# Substitutions in a minibinder for a Pseudomonadota transporter

The target is a transporter from Pseudomonadota, possibly a single domain of it.

Target sequence: MSTPETPPPAPPASKPTQPRNPLHGVTLEAMVVGLADYFGWDELGQQIPIRCFQIDPSVGSSLKFLRKTPWAREKVESLYLFMLRDQRRNAQD

Starting binder: MSEKEKKETIKEFDALDEILNKRYIKVKKEDGKSASGKRELAILAAKMIALQISLIKFIRLVNQ

A model of the two together, with the target as the first chain:
Amino acid sequence: MSTPETPPPAPPASKPTQPRNPLHGVTLEAMVVGLADYFGWDELGQQIPIRCFQIDPSVGSSLKFLRKTPWAREKVESLYLFMLRDQRRNAQD
Amino acid sequence: MSEKEKKETIKEFDALDEILNKRYIKVKKEDGKSASGKRELAILAAKMIALQISLIKFIRLVNQ
């Protein structure tokens, strides 16, 4: 039984390419697994129409493509943030 | 279409995607915050999305 009210500690000493990352500590793998669990591969592939989400989808093949493809990573990150907001809204209702 | 021909066609799609992706990465690093850079990134992303959609259609067609 835990409460998530503790404010986050100071960011770790890292060199991000962006000034602030709201996904701090969230791996790309965790985002793909979370999105696939929440939406299913079919809906995920409709939201982001890439081969690795529509043709024999798997976490492994998705990570391979996303690691080299920044525009697709940006879409995944945006959808993951949407999912988190959606989950928070549903938990408050 | 033979399995070799399917693989060769997929390799051509992947090669075009790689060219566009390398350009995307370069523009994002060098000019990603300017209005003209953001416009070029949007155009490149749209081209790569269209290429992905075409590749998906090809794969589904040849696997019928």
């Amino acid at each position: 039984m835990s409460t998530p009210e503790t404010p986050p500690p100071a960011p770790p000493a890292s060199k991000p390419t962006q000034p602030r990352n709201p996904l701090h500590g969230v791996t790309l793998e965790a985002m793909v697994v979370g999105l696939a669990d929440y939406f299913g591969w079919d809906e995920l592939g409709q939201q982001i129409p890439i081969r690795c989400f529509q043709i024999d989808p798997s976490v492994g093949s998705s990570l391979k493509f996303l690691r080299k493809t920044p525009w697709a990573r940006e879409k995944v990150e945006s959808l993951y943030l949407f999912m988190l907001r959606d989950q928070r809204r549903n938990a408050q209702d | 279409m033979s399995e070799k021909e399917k693989k060769e066609t997929i390799k051509e799609f992947d090669a075009l995607d790689e060219i566009l992706n390398k350009r995307y990465i370069k523009v994002k690093k060098e000019d990603g915050k300017s209005a003209s850079g953001k416009r070029e990134l949007a155009i490149l992303a749209a081209k790569m999305i269209a290429l992905q959609i075409s590749l998906i259609k090809f794969i589904r067609l040849v696997n019928q």

All structures and binding outcomes here are computed, and only experiments could confirm them.

## Asparagine in place of Lys57

What comes of removing this charge from the binder's second helix?

Prediction: The mutant is superior to the start by the score and becomes the current lead. Neither side chain holds a steady target contact, and binder Ala45 leaves target Trp71, so the contacts do not explain the gain.

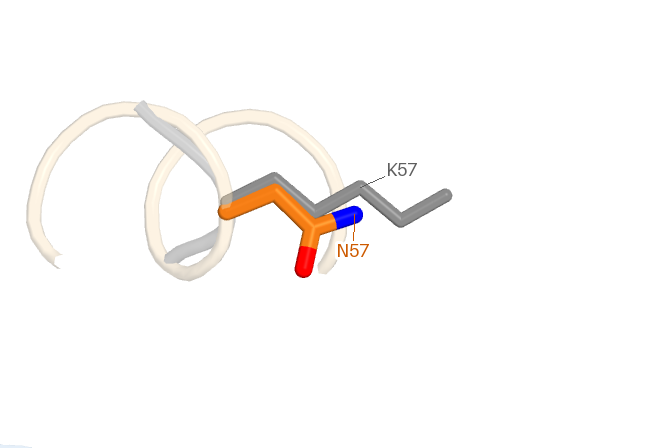
Asparagine (orange, new) in place of Lys57 (gray, old), with no target residue (otherwise blue) near enough to draw. In every panel, a dashed line is a polar contact in that particular model; the description keeps to bonds found in a majority of the models.

## Glutamine in place of Asp17, glutamate in place of Ile49

What if a negative charge moves from the binder's first helix to its second?

Prediction: Predicted binding is improved, and both substitutions join the current lead. Binder Glu49 keeps isoleucine's contact with target Trp71, reaches target Pro49 and forms a salt bridge with target Lys75. Binder position 17 only brushes the target, before and after. The charge pairing plausibly helps, but it is not tested alone.

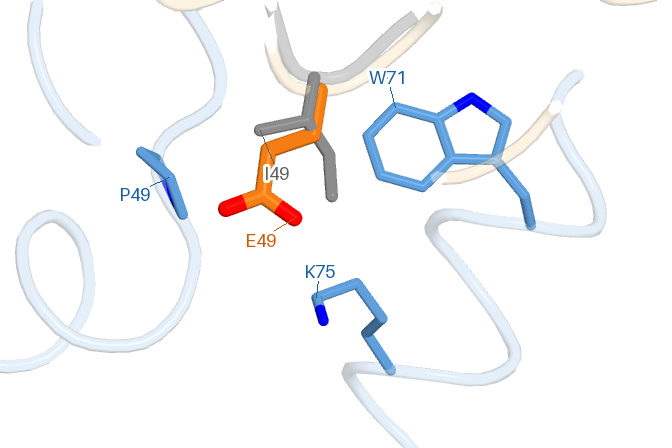
Glutamate in place of Ile49, with target Pro49, Trp71 and Lys75.

## Phenylalanine in place of Glu49, tryptophan in place of Leu55

How do aromatic rings fare on the binder's second helix?

Prediction: This mutant is far inferior to the current lead by the score. Binder Phe49 adds contact with target Ile48 and Ile50, and binder Trp55 with target Ile55, but the salt bridge to target Lys75 disappears. Added hydrophobic bulk may be a poor exchange for that pairing.

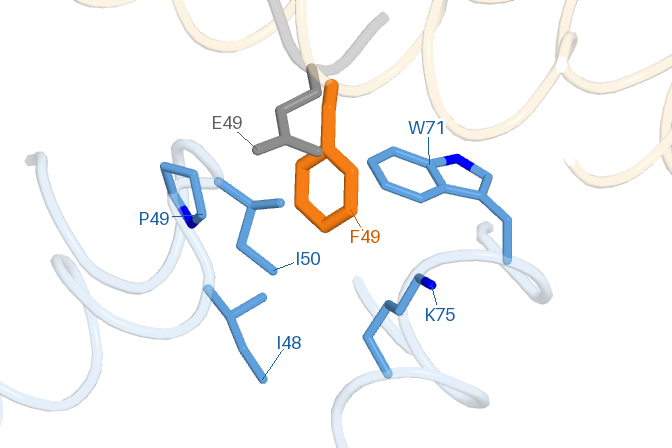
Phenylalanine in place of Glu49, with target Ile48, Pro49, Ile50, Trp71 and Lys75.

## Glutamate in place of both Ile10 and Lys28

Does a more acidic first helix suit the binder?

Prediction: Predicted binding is essentially unchanged, and the current lead stays. Binder Glu10 gains a salt bridge to target Arg51, while position 28 trades its bridge to target Glu74 for a like-charge encounter. The effects may cancel.

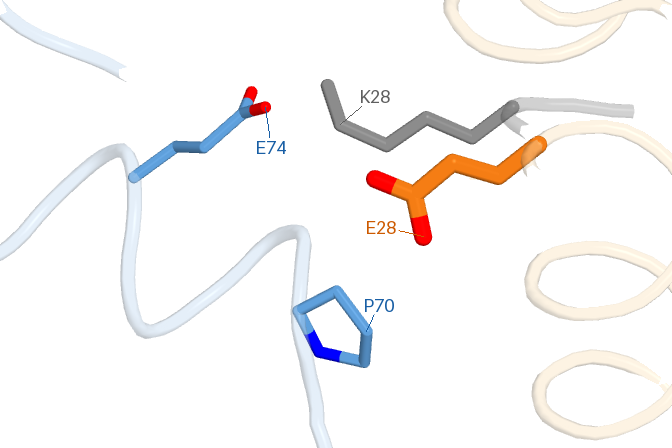
Glutamate in place of Lys28, with target Pro70 and Glu74.

## Tryptophan in place of Asn21, lysine in place of Arg60

What about a large ring on one binder helix and a different base on the other?

Prediction: The mutant is predicted to bind far worse and is dropped. Binder Trp21 meets target Trp71 but lacks asparagine's hydrogen bond to the target's Lys68 backbone. Binder Tyr24 and Ile25 lose packing, suggesting that the ring displaces the first helix. Binder Lys60 still bonds to target Gln54 but misses target Ile55.

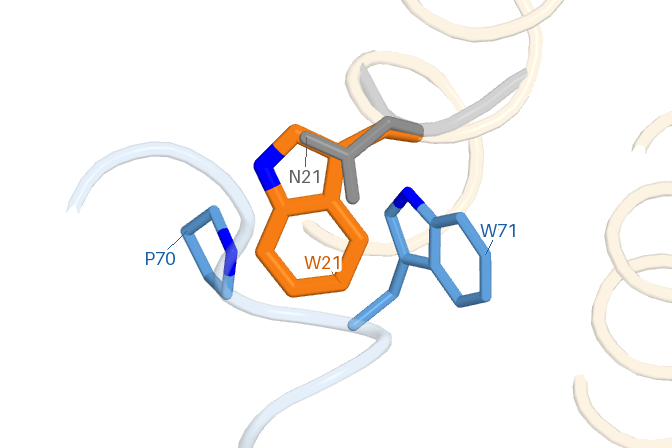
Tryptophan in place of Asn21, with target Pro70 and Trp71 and the old binder overlaid on the new pose.

## Asparagine in place of Tyr24, isoleucine in place of Met48

What follows when the binder trades a ring for an amide, and a flexible chain for a branched one?

Prediction: Predicted binding is greatly reduced, so neither is kept. In the current lead, both positions rest against target Trp71, and Tyr24 also hydrogen-bonds to target Glu74. Losing the ring may be costly, but the mutant cannot be placed reliably.

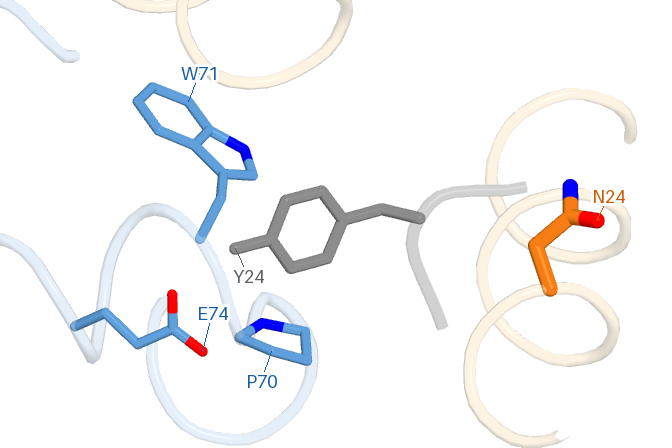
Asparagine in place of Tyr24, overlaid on the earlier pose with target Pro70, Trp71 and Glu74.

## Lysine in place of Ile25, leucine in place of Lys28

Does shifting a positive charge one turn along the binder's first helix matter?

Prediction: The mutant is about level by the score and is not adopted. Binder Lys25 still lies against target Pro70 and adds a hydrogen bond to the target's Lys68 backbone. Binder Leu28 gives up the salt bridge to target Glu74, which seems dispensable or compensated.

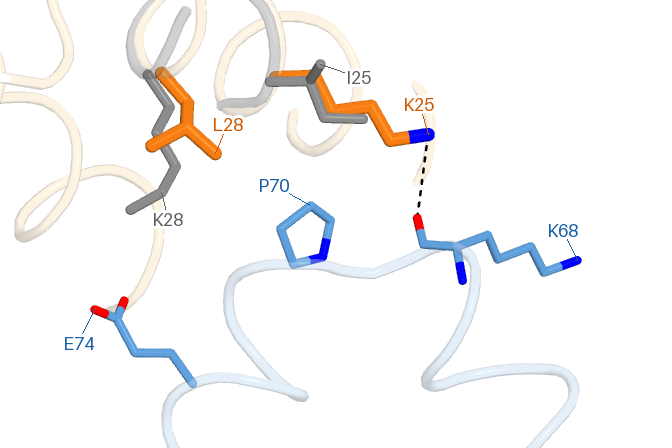
Lysine in place of Ile25 and leucine in place of Lys28, with target Lys68, Pro70 and Glu74.

## Glutamate in place of Asp14, methionine in place of Leu55

What do longer side chains of similar chemistry do for the binder?

Prediction: Predicted binding holds steady, and the current lead remains. Binder position 14 still pairs its charge with target Arg51, and position 55 still leans on that arginine. Extra length apparently adds little.

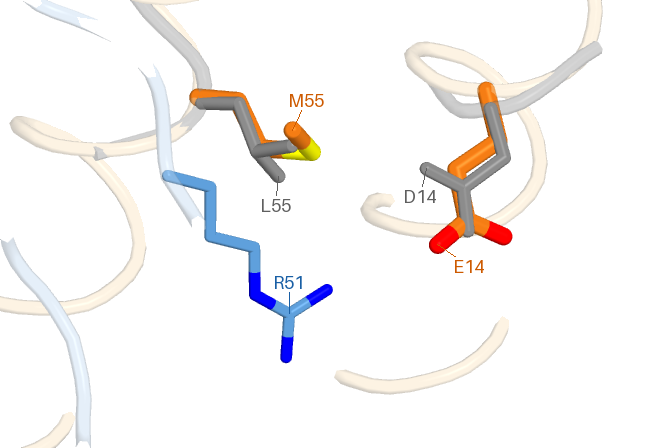
Glutamate in place of Asp14 and methionine in place of Leu55, with target Arg51.

## Serine in place of Asn21, glycine in place of Met48

What happens when a side chain shrinks on each binder helix?

Prediction: This mutant is predicted to bind better and becomes the current lead. Both new residues only graze the target, giving up asparagine's bond to the target's Lys68 backbone and methionine's packing against target Trp71. However, binder Gln17 now settles against target Phe65 and Trp71, hydrogen-bonding to the latter. The smaller residues may make room for it.

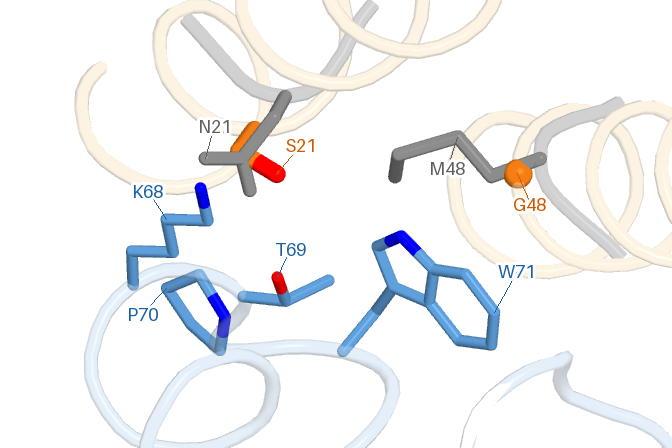
Serine in place of Asn21 and glycine in place of Met48, with target Lys68, Thr69, Pro70 and Trp71.

## Glutamine in place of Arg60

How does a neutral amide serve near the end of the binder's second helix?

Prediction: By the score, little changes, and arginine stays. Glutamine loses the hydrogen bond to target Gln54 and the packing against target Ile55, suggesting that these contribute little.

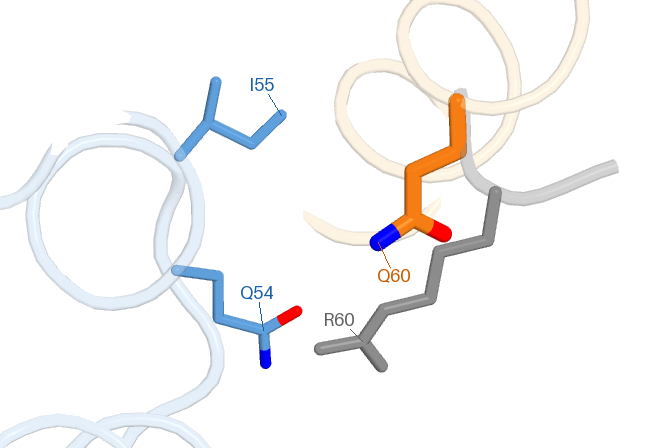
Glutamine in place of Arg60, with target Gln54 and Ile55.

## Methionine in place of Ala45, threonine in place of Ile56

What if hydrophobic bulk moves earlier along the binder's second helix?

Prediction: Predicted binding is about the same, so neither is retained. Binder Met45 adds contact with target Lys75. Binder Thr56 leaves target Ile50 and Arg51 but hydrogen-bonds to target Gln54, as binder Arg60 stops doing so. Gains and losses may balance.

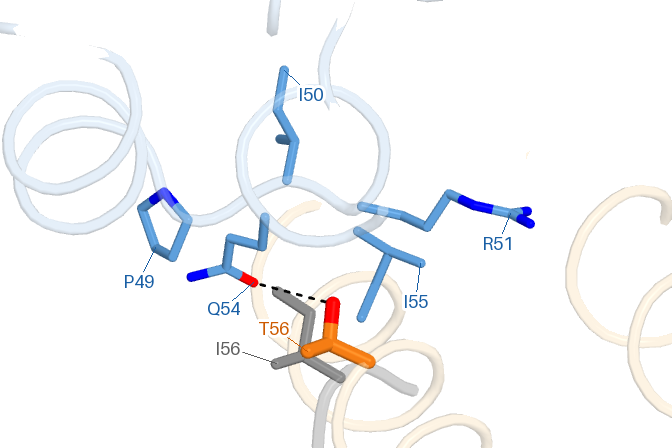
Threonine in place of Ile56, with target Ile50, Arg51, Gln54 and Ile55.

## Asparagine in place of Ser21, leucine in place of Lys28

How does the binder's first helix fare with its asparagine restored and a charge removed?

Prediction: The mutant roughly ties by the score, leaving the current lead in place. Binder Asn21 hydrogen-bonds to the target's Thr69 and Lys68 backbone. That may offset binder Gln17 parting from target Trp71 and the lost salt bridge to target Glu74.

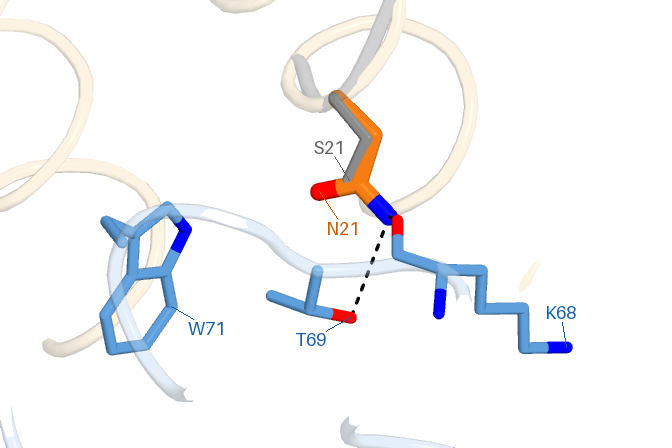
Asparagine in place of Ser21, with target Lys68, Thr69 and Trp71 and the old binder overlaid on the new pose.

## Lysine in place of Ile25

What does this first-helix substitution do alone?

Prediction: The binder is predicted to bind about equally well, and isoleucine stays. Both residues contact target Pro70, probably because lysine's hydrocarbon stem can stand in for a nonpolar side chain.

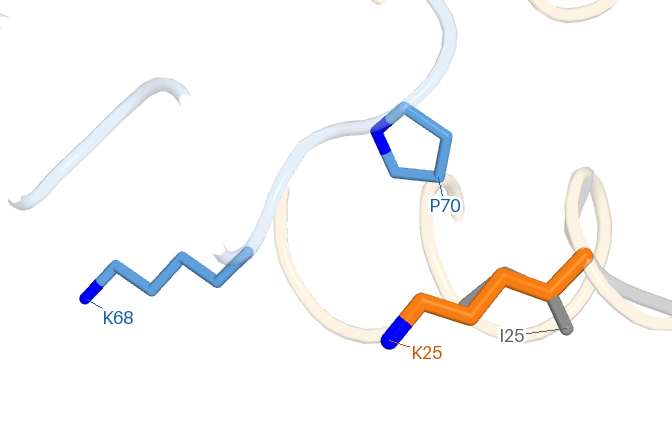
Lysine in place of Ile25, with target Lys68 and Pro70.

## Tryptophan in place of Gln52, lysine in place of Arg60

How does the binder's second helix take a large ring and a smaller base?

Prediction: Predicted binding is sharply reduced, and the mutant is set aside. In the current lead, Gln52 nestles among target Ile50, Phe65 and Trp71 and hydrogen-bonds to the target's Arg51 backbone. Tryptophan may not fit there, though no dependable mutant complex emerges to show this.

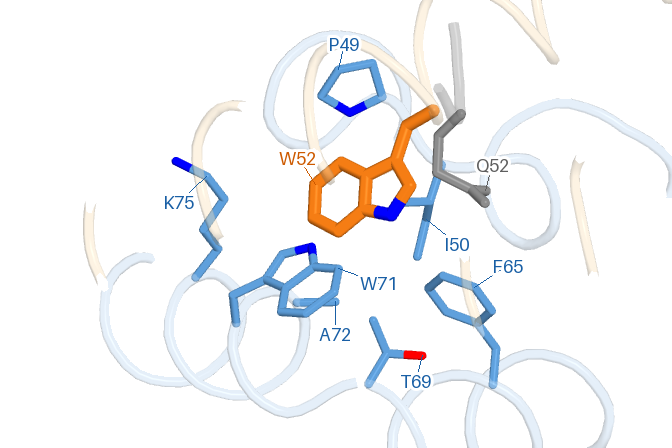
Tryptophan in place of Gln52, with target residues including Ile50, Phe65 and Trp71.

## Leucine in place of Gln52, alanine in place of Leu55

What about more compact nonpolar residues on that binder helix?

Prediction: The mutant is far inferior by the score and is discarded. Its placement is uncertain. Leucine is near glutamine's size but cannot make its hydrogen bond, hinting that polarity matters. Binder Ala55 also offers less surface to target Arg51 and may share the blame.

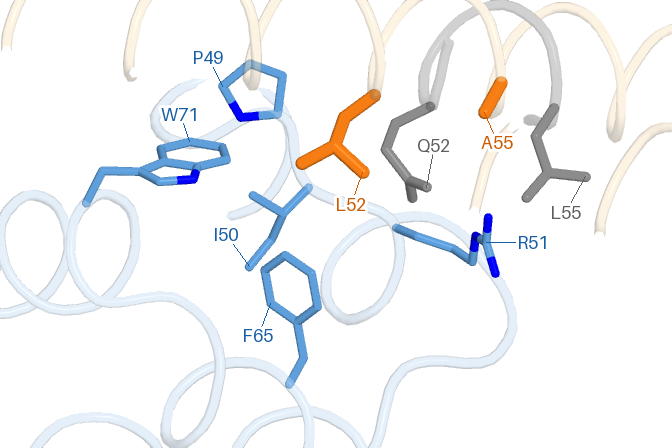
Leucine in place of Gln52 and alanine in place of Leu55, with target Ile50, Arg51, Phe65 and Trp71.

## Phenylalanine in place of Gln52, tyrosine in place of Ile53

Do adjacent rings suit the binder's second helix?

Prediction: This pair is predicted to bind far worse, so the current lead stands. No trustworthy arrangement is found. Phenylalanine cannot supply glutamine's hydrogen bond, and tyrosine may disturb the fit that binder Ile53 makes with target Pro49.

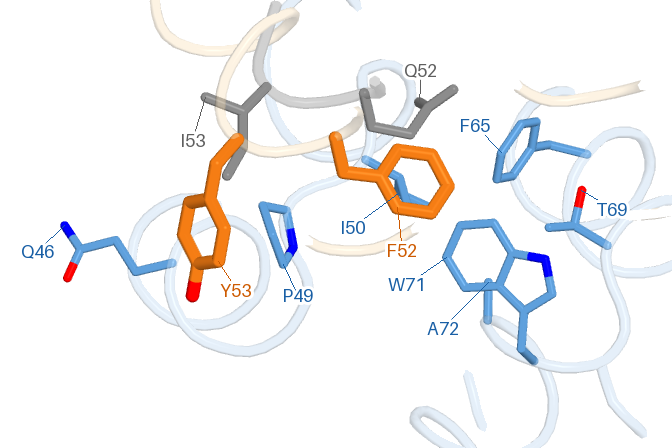
Phenylalanine in place of Gln52 and tyrosine in place of Ile53, with target Pro49, Ile50, Phe65 and Trp71.

## Leucine in place of Gly48, lysine in place of Arg60

What if binder position 48 regains a side chain while position 60 changes base?

Prediction: Predicted binding is reduced, and neither is carried forward. Binder Lys60 preserves arginine's contacts. Binder Leu48 presses against target Trp71, while binder Gln17 loses its hold on target Phe65 and Trp71. Crowding by leucine is a plausible cause, though not isolated.

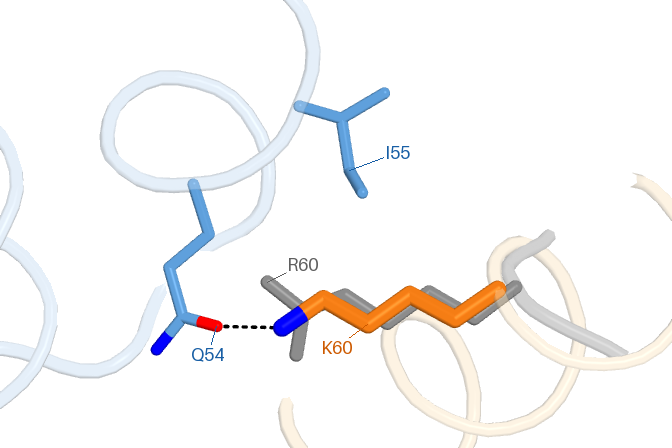
Lysine in place of Arg60, with target Gln54 and Ile55.

## Glutamate in place of Gln17

Does charge matter at this site on the binder's first helix?

Prediction: The two are comparable by the score, and glutamine stays. Glutamate likewise lies against target Phe65 and Trp71 and hydrogen-bonds to the latter, so shape and a hydrogen-bond acceptor seem to count more than charge.

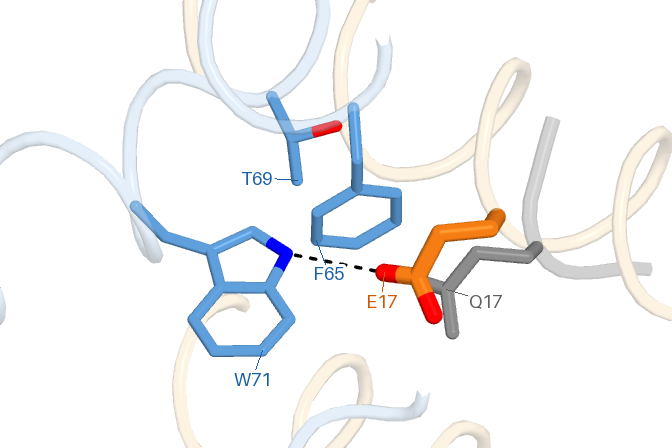
Glutamate in place of Gln17, with target Phe65, Thr69 and Trp71.

## What does this target want from a binder?

The best design carries Gln17, Ser21, Gly48, Glu49 and Asn57. It is predicted to bind far better than the start, with a confidently modelled interface.

Final binder: MSEKEKKETIKEFDALQEILSKRYIKVKKEDGKSASGKRELAILAAKGEALQISLINFIRLVNQ

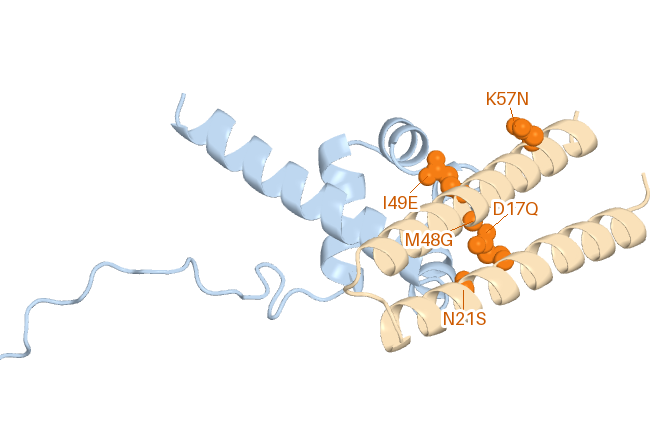
The final complex, with the target pale blue, the binder pale orange and side chains that differ from the start as orange spheres.

The predictions favor surrounding target Trp71 with side chains that both pack and make polar bonds. On the binder, these are glutamine or glutamate at 17, Tyr24 bonding to target Glu74, Glu49 pairing with target Lys75, and Gln52 reaching the target's Arg51 backbone. Small residues at binder positions 21 and 48 are favored together, although asparagine at 21 is tolerated.

Binder Ile53, Leu55, Ile56 and Ile59 add nonpolar packing along the target stretch from Pro49 to Ile55, and binder Glu18 pairs with target Lys68. Binder positions 25, 28 and 60 appear more forgiving.

The predictions disfavor large rings at binder positions 21 and 49, leucine at 48, loss of Tyr24, and aromatic or nonpolar replacements for Gln52. Each warning comes from paired substitutions, so the individual costs remain inferences.